The binder, a nanobody, covers a mostly helical surface of bacterial stage V sporulation protein S. Alanines and glycines form a flat stretch beside a hydrophobic patch built around a phenylalanine, with a lysine and an aspartate at one edge.

Target sequence: MEFLKVSSKSSPASVAGAIAGMVKDGVPVNMQCVGAGAVNQAIKAVAIARGFLIPTGFDISCAPIFSDILINGESRTAIRLSVYVHHLSIQSSDAAELLKDFQEVC

Starting binder: QVQLVESGGGLVQAGGSLRLSCAASGFTEDPVFMAWFRRAPGKEREFVAAIVWSMGHEFYTDSVKGRFTISRDHAKNTVSLQMNSLRPEDTAVYYCATDSGSSGDWYWGQGTRVTVSA

Computed backbone of the complex, before any changes:
Amino acid sequence: MEFLKVSSKSSPASVAGAIAGMVKDGVPVNMQCVGAGAVNQAIKAVAIARGFLIPTGFDISCAPIFSDILINGESRTAIRLSVYVHHLSIQSSDAAELLKDFQEVC
Amino acid sequence: QVQLVESGGGLVQAGGSLRLSCAASGFTEDPVFMAWFRRAPGKEREFVAAIVWSMGHEFYTDSVKGRFTISRDHAKNTVSLQMNSLRPEDTAVYYCATDSGSSGDWYWGQGTRVTVSA
Repeated sequence: MEFLKVSSKSSPASVAGAIAGMVKDGVPVNMQCVGAGAVNQAIKAVAIARGFLIPTGFDISCAPIFSDILINGESRTAIRLSVYVHHLSIQSSDAAELLKDFQEVC
Repeated sequence: QVQLVESGGGLVQAGGSLRLSCAASGFTEDPVFMAWFRRAPGKEREFVAAIVWSMGHEFYTDSVKGRFTISRDHAKNTVSLQMNSLRPEDTAVYYCATDSGSSGDWYWGQGTRVTVSA
């Protein structure tokens, strides 16, 4: 299993681009975050990617789990975020609201 | 500030081709996504095509798949839309759009008109 590693210094925008690309390719998106700052950047990235993907016909959500990992031979606790992809034949109210921003009528 | 300028619109017969271009300027950081939307008279804007700026992944609405191709040129800060096999239903004002990255706000160009005659 390959992970998209996110740190507190990661750009949410750049991570969002990676999420969107992986969704397009049908590749599972799993993010690995160590520390609160990393989790913050990963969640922001999901929000940005979601805003982009909805007009293109996809919604996304994520689910967190704890995971122990080795960094320089020492065990550290990480948060892993699994991204789920939904086709927009069934939409949440949030997805519908975001889509309205793109559907402006003169 | 961020500015998007579309060009390449015009009148074309059904079955014909047009190439739209969008020049982007005023960014402090590269955009994450660049996209084309369109608005037909009396209708809402609808998504047409988009590209992930850094990685090049392309997205298309179903009605244009196989006919339209989005591309980007990092050196020129441009995104283009090659439109082949045009249909009267493609008649619209086409808008270039991009997000600011971190806030979820979108920036829009003024649009370029495409008219496809039967």

All structures and changes in binding described here are computational predictions, not experimental observations. Residues are numbered sequentially along each chain, not by an antibody scheme.

The first design makes two mutations in the binder's CDR3, Asp99 to Leu and Ser102 to Arg, and is expected to be a much stronger binder than the start. Asp99 only grazes target Ile48, whereas leucine rests against Ile48, Gly51 and Phe52. Neither serine nor arginine at binder position 102 holds a lasting contact. Elsewhere, binder Glu44 leaves target Gln103 and binder Phe59 leaves target Ala20. Replacing a charge with a nonpolar side chain beside a hydrophobic patch could explain the gain, but the mutations are not tested separately. Both are carried forward in the current lead.

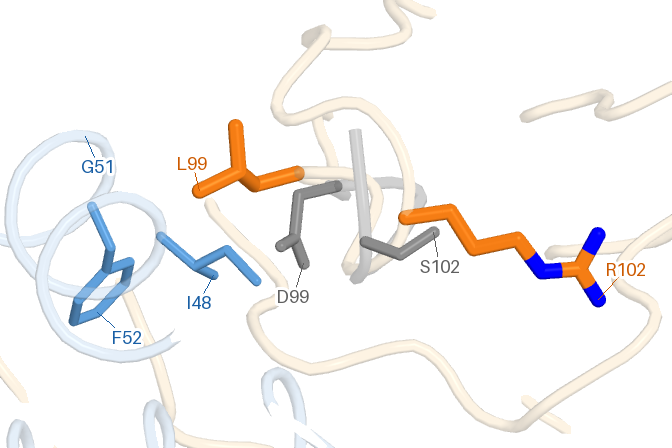
Binder Asp99 to Leu and Ser102 to Arg, with old side chains in gray, new ones in orange, and target Ile48, Gly51 and Phe52 in blue. Dashes in these pictures mark polar contacts in a single prediction; the text goes by what most predictions agree on, which may be fewer bonds.

Binder Trp106 to Phe, also in CDR3, sharply decreases predicted affinity. The tryptophan lies against target Phe52, while the variant cannot be placed reliably on the target. The smaller ring probably cannot replace the broad surface of the indole.

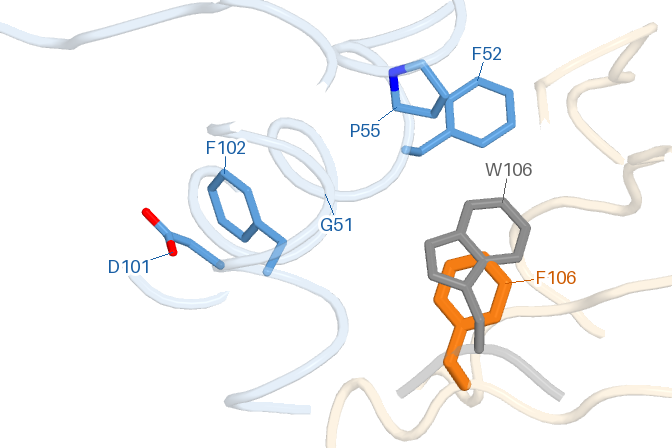
Binder Trp106 to Phe, with target Gly51, Phe52, Pro55 and Phe102.

With Val32 to Trp in CDR1, the nanobody is expected to be a far weaker binder. Valine touches target Ala13, and with tryptophan no dependable binding arrangement emerges. There may be too little room for a large side chain so close to the helix.

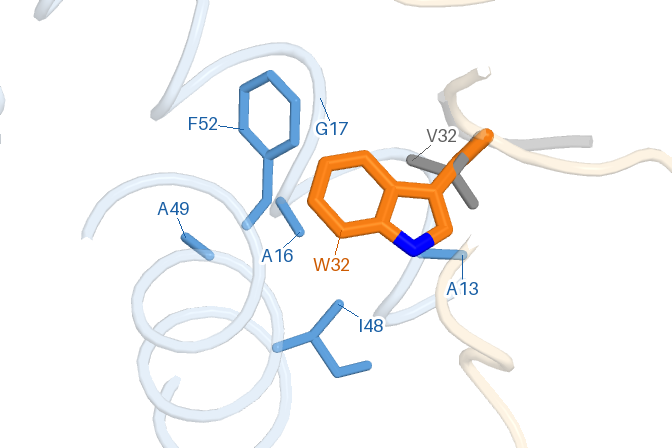
Binder Val32 to Trp, near target Ala13, Ala16, Gly17, Ile48 and Phe52.

Changing binder Phe59 to Trp in CDR2 decreases predicted affinity. Phenylalanine sits against target Lys24, Phe52, Leu53 and Thr56. Tryptophan keeps these neighbours, reaches Ala20 and adds a hydrogen bond to Thr56, so the contacts alone do not explain the decline.

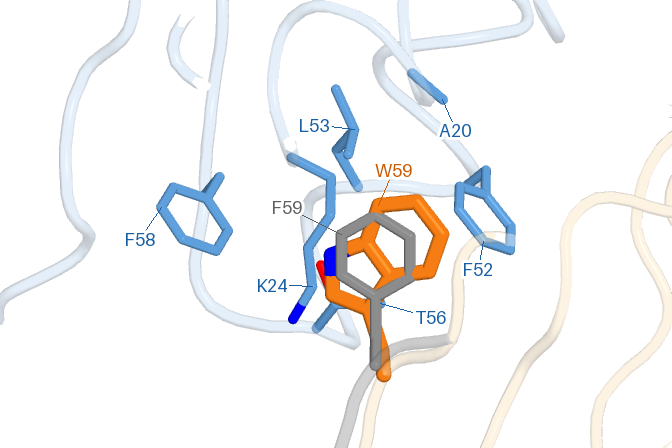
Binder Phe59 to Trp, among target Ala20, Lys24, Phe52, Leu53 and Thr56.

Next door, binder Glu58 to Gln leaves predicted affinity essentially unchanged. Both residues hydrogen-bond to target Lys24 through their backbone, which may be why the side chain's charge matters little. The current lead keeps glutamate.

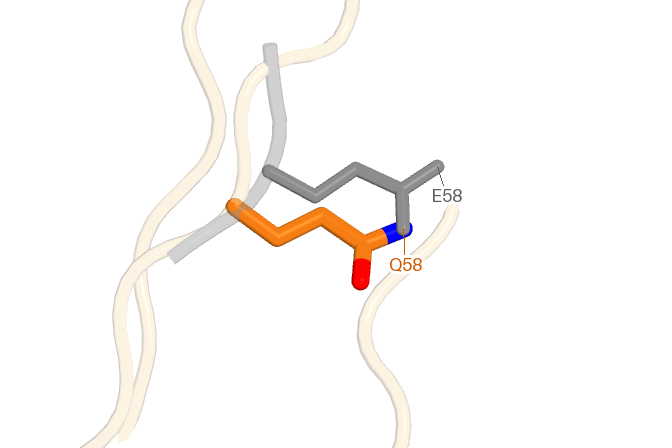
Binder Glu58 to Gln, with no target residue near enough to be drawn.

A design combining binder Phe33 to Tyr and Phe59 to Val is expected to be a much weaker binder. In the current lead, Phe33 covers target Ala16, Gly17, Ala20 and Phe52, and Phe59 also meets target Phe52. The variant's position on the target is uncertain. A hydroxyl in a nonpolar site or the loss of a ring could each be responsible, and this design cannot tell them apart.

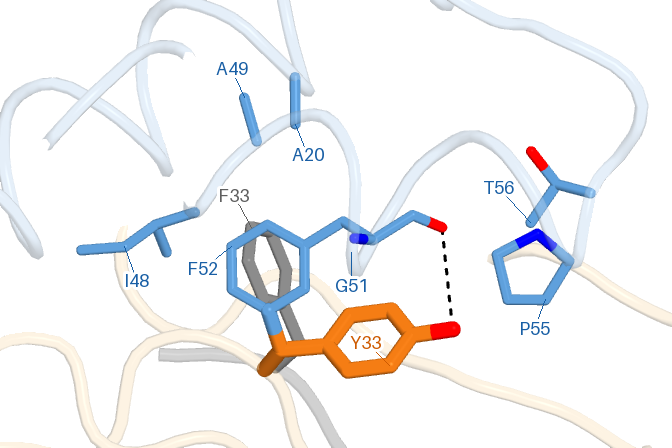
Binder Phe33 to Tyr, with target Ala20, Ile48, Gly51, Phe52 and Pro55.

Binder Gly101 to Thr, in CDR3, increases predicted affinity. Glycine only brushes target Ala13 and Ile48, while threonine settles against both. Its short, branched side chain probably fills space that glycine leaves empty. This design becomes the current lead, with Thr101 joining Leu99 and Arg102.

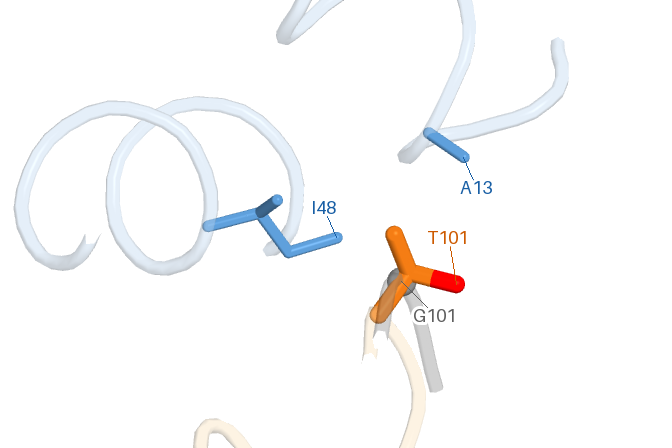
Binder Gly101 to Thr, beside target Ala13 and Ile48.

When binder His57 to Arg in CDR2 is paired with Gly104 to Gln in CDR3, predicted affinity decreases steeply. Histidine lies against target Gly21, Lys24 and Asp25, hydrogen-bonding to the Gly21 backbone and to Asp25. Arginine still touches Gly21 and forms a salt bridge with Asp25, but loses the backbone bond. Binder position 104 goes from skimming target Gln103 to hydrogen-bonding with the backbone of target Ala47.

The binder also shifts. Its Val32 and Phe59 gain contacts, but its Phe33, Phe47 and Glu58 lose their links to target Ala16, Pro55 and Lys24, respectively. The new polar interactions apparently do not make up for the disturbed fit, though neither mutation can be singled out.

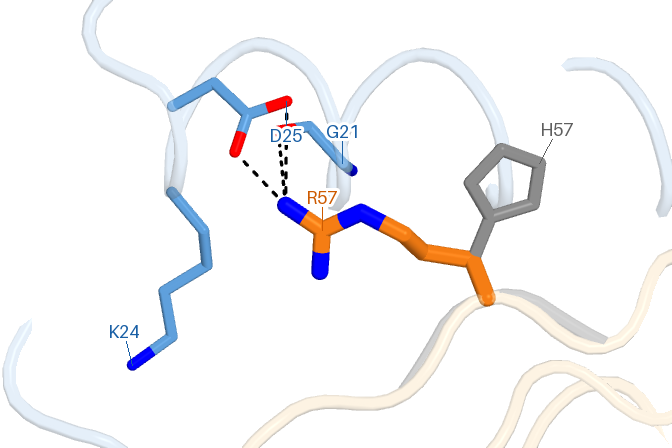
Binder His57 to Arg, with the old binder overlaid on the new pose, near target Gly21, Lys24 and Asp25.

Phe33 to Ser in CDR1 is expected to make the nanobody a far weaker binder. Serine keeps contact with target Phe52 but gives up Ala16, Gly17 and Ala20, and the binder moves on the target. These small residues leave a flat helix face that probably needs a broad nonpolar ring to cover it.

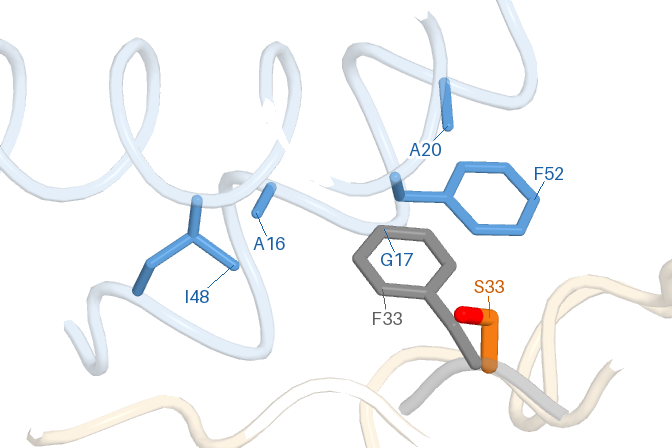
Binder Phe33 to Ser, with target Ala16, Gly17, Ala20, Ile48 and Phe52.

With binder His57 to Tyr, predicted affinity decreases. Tyrosine still touches target Gly21 and hydrogen-bonds to Asp25, but loses both the bond to the Gly21 backbone and the contact with Lys24. Binder Phe59 meanwhile trades target Phe58 for Ala20. The longer side chain seems to fit this polar edge less well than histidine.

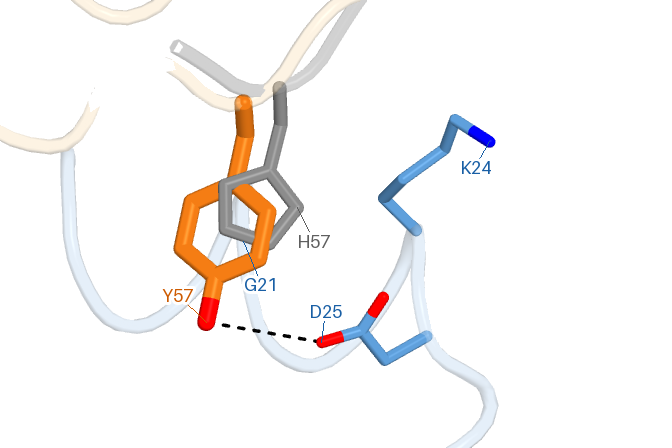
Binder His57 to Tyr, beside target Gly21, Lys24 and Asp25.

Binder Trp106 to Phe, this time in the current lead carrying Thr101, greatly decreases predicted affinity. Here tryptophan contacts target Phe52 and the target's own Leu99, whereas phenylalanine meets target Phe102 instead. The binder's Leu99 also comes away from target Phe52, suggesting that the indole helps hold CDR3 against the hydrophobic patch.

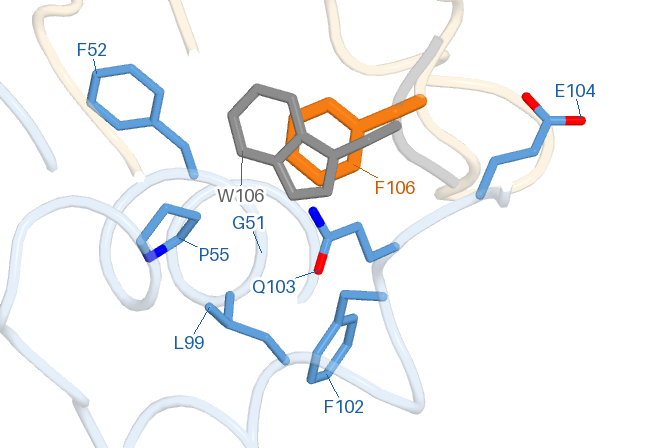
Binder Trp106 to Phe, with target Phe52, Pro55, Leu99 and Phe102.

A design with binder Asp105 to Gly is expected to bind about as strongly as the current lead. Aspartate makes only glancing contact with target Gln103 and glycine makes none that persists, so there seems little to lose. Asp105 stays.

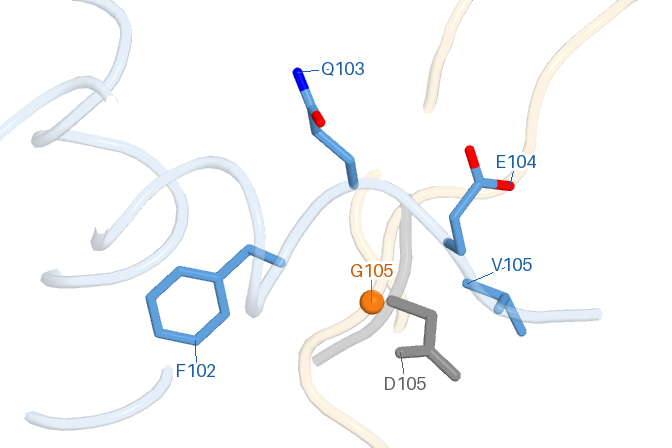
Binder Asp105 to Gly, near target Phe102, Gln103, Glu104 and Val105.

Together, binder His57 to Gly and Thr101 to Met bring a large decrease in predicted affinity. The modelled complex is too uncertain to show new contacts. Glycine removes the side chain that bonds to target Gly21 and Asp25, and methionine may be too long for the space by target Ala13 and Ile48. Either or both could account for the loss.

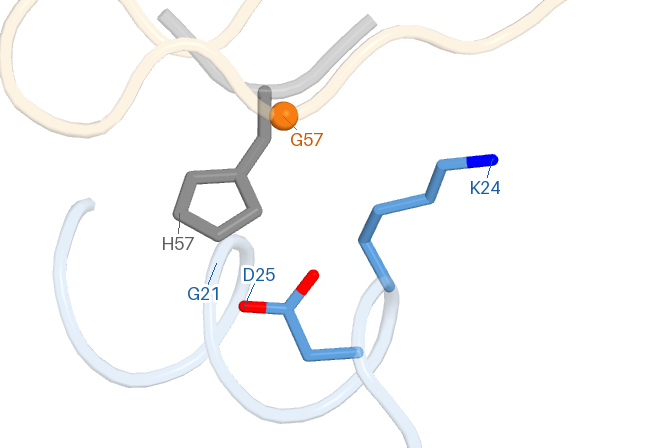
Binder His57 to Gly, with target Gly21, Lys24 and Asp25.

The design carrying binder Phe59 to Pro is expected to be a much weaker binder. In the current lead the ring nestles among target Lys24, Phe52, Leu53, Thr56 and Phe58, while the variant finds no well-defined position. Proline probably cannot span this site, and it may also distort the binder's backbone.

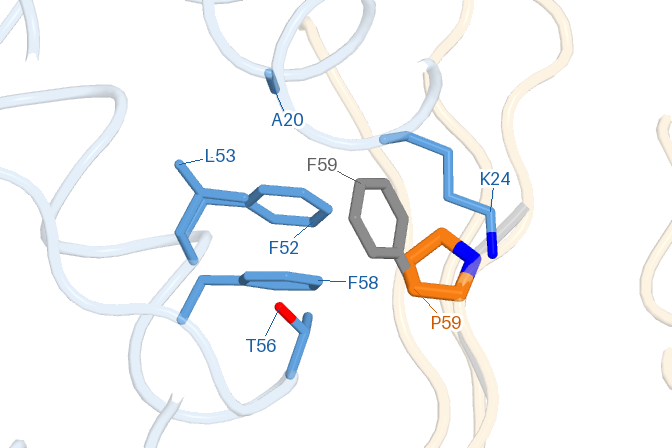
Binder Phe59 to Pro, with the variant overlaid on the earlier design's pose, among target Lys24, Phe52, Leu53, Thr56 and Phe58.

Binder Phe59 to Ile decreases predicted affinity sharply as well. Isoleucine is nonpolar like the ring it replaces, yet it yields no trustworthy model of the complex. Hydrophobicity alone appears insufficient at the site around target Phe52 and Leu53, where phenylalanine's flat shape and reach probably matter.

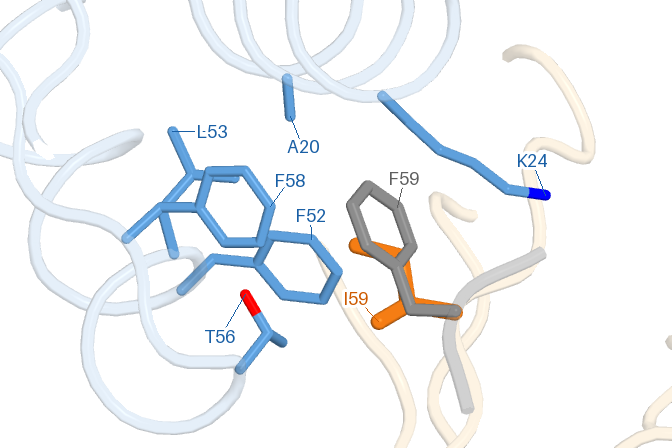
Binder Phe59 to Ile, among target Lys24, Phe52, Leu53, Thr56 and Phe58.

Changing Val32 to Met in CDR1 is expected to give a far weaker binder. Methionine leaves target Ala13 for Ala16, Gly17, Ile48 and Phe52, while binder Phe33 loses target Ala20. The longer side chain may intrude on the surface that Phe33 occupies, a crowding that would also fit the result with tryptophan.

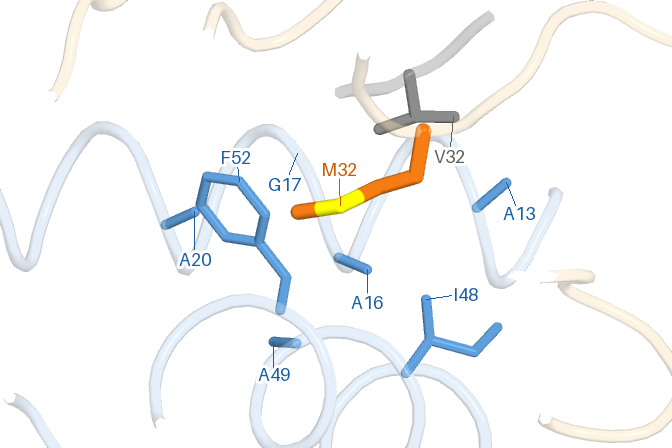
Binder Val32 to Met, with target Ala13, Ala16, Gly17, Ala20, Ile48 and Phe52.

With binder His57 to Trp, predicted affinity decreases by a wide margin. Tryptophan keeps the hydrogen bonds to target Gly21 and Asp25 and reaches Ala18. However, binder Glu58 loses its backbone bond to target Lys24, and binder Phe59 swaps target Phe58 for Ala20. As with tyrosine, a ring larger than histidine's seems to unsettle the neighbouring CDR2 residues.

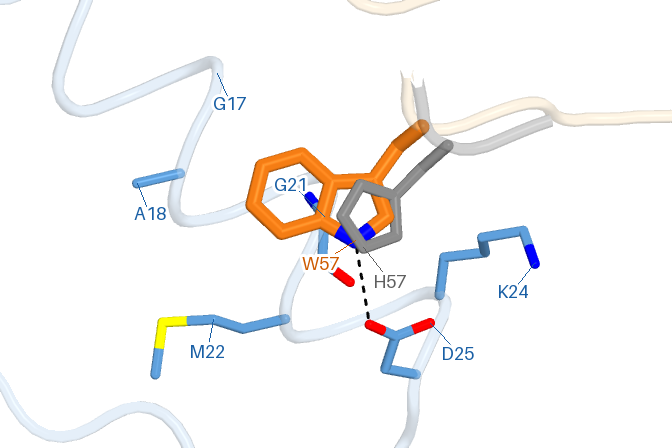
Binder His57 to Trp, near target Ala18, Gly21, Lys24 and Asp25.

The best design overall carries Asp99 to Leu, Gly101 to Thr and Ser102 to Arg. It is expected to be a much stronger binder than the start, and its interface is predicted with confidence.

Final binder: QVQLVESGGGLVQAGGSLRLSCAASGFTEDPVFMAWFRRAPGKEREFVAAIVWSMGHEFYTDSVKGRFTISRDHAKNTVSLQMNSLRPEDTAVYYCATLSTRSGDWYWGQGTRVTVSA

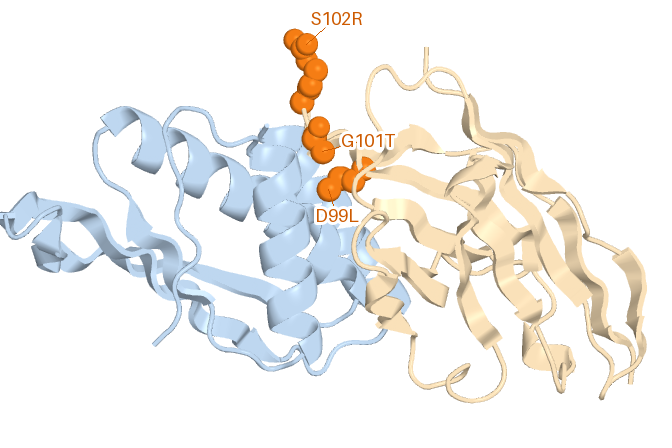
The whole final complex, with the target in pale blue, the binder in pale orange and the side chains that differ from the start as orange spheres.

The predictions favor a binder that surrounds target Phe52 with closely fitting nonpolar side chains: Phe33 over the flat helix face, Phe59 by target Leu53 and Thr56, and Leu99 and Trp106 from CDR3. Leu99 is supported only jointly with Arg102, which has no lasting target contact. Near target Ala13 they favor the short, branched Val32 and Thr101, and at the polar edge a compact His57 that bonds to target Gly21 and Asp25. The binder's framework adds contacts that no mutation probes, with Phe37 and Phe47 on target Pro55, and Glu46, Phe47 and Thr61 at target Ser92.

Binder positions 58 and 105 tolerate the substitutions tried. The changes to avoid, according to the predictions, are bulkier residues at 32 or 57, smaller ones at 33 or 106, and replacing Phe59 with either a larger ring or a non-aromatic side chain. On this surface they favor a matching size and shape over extra contacts or hydrogen bonds.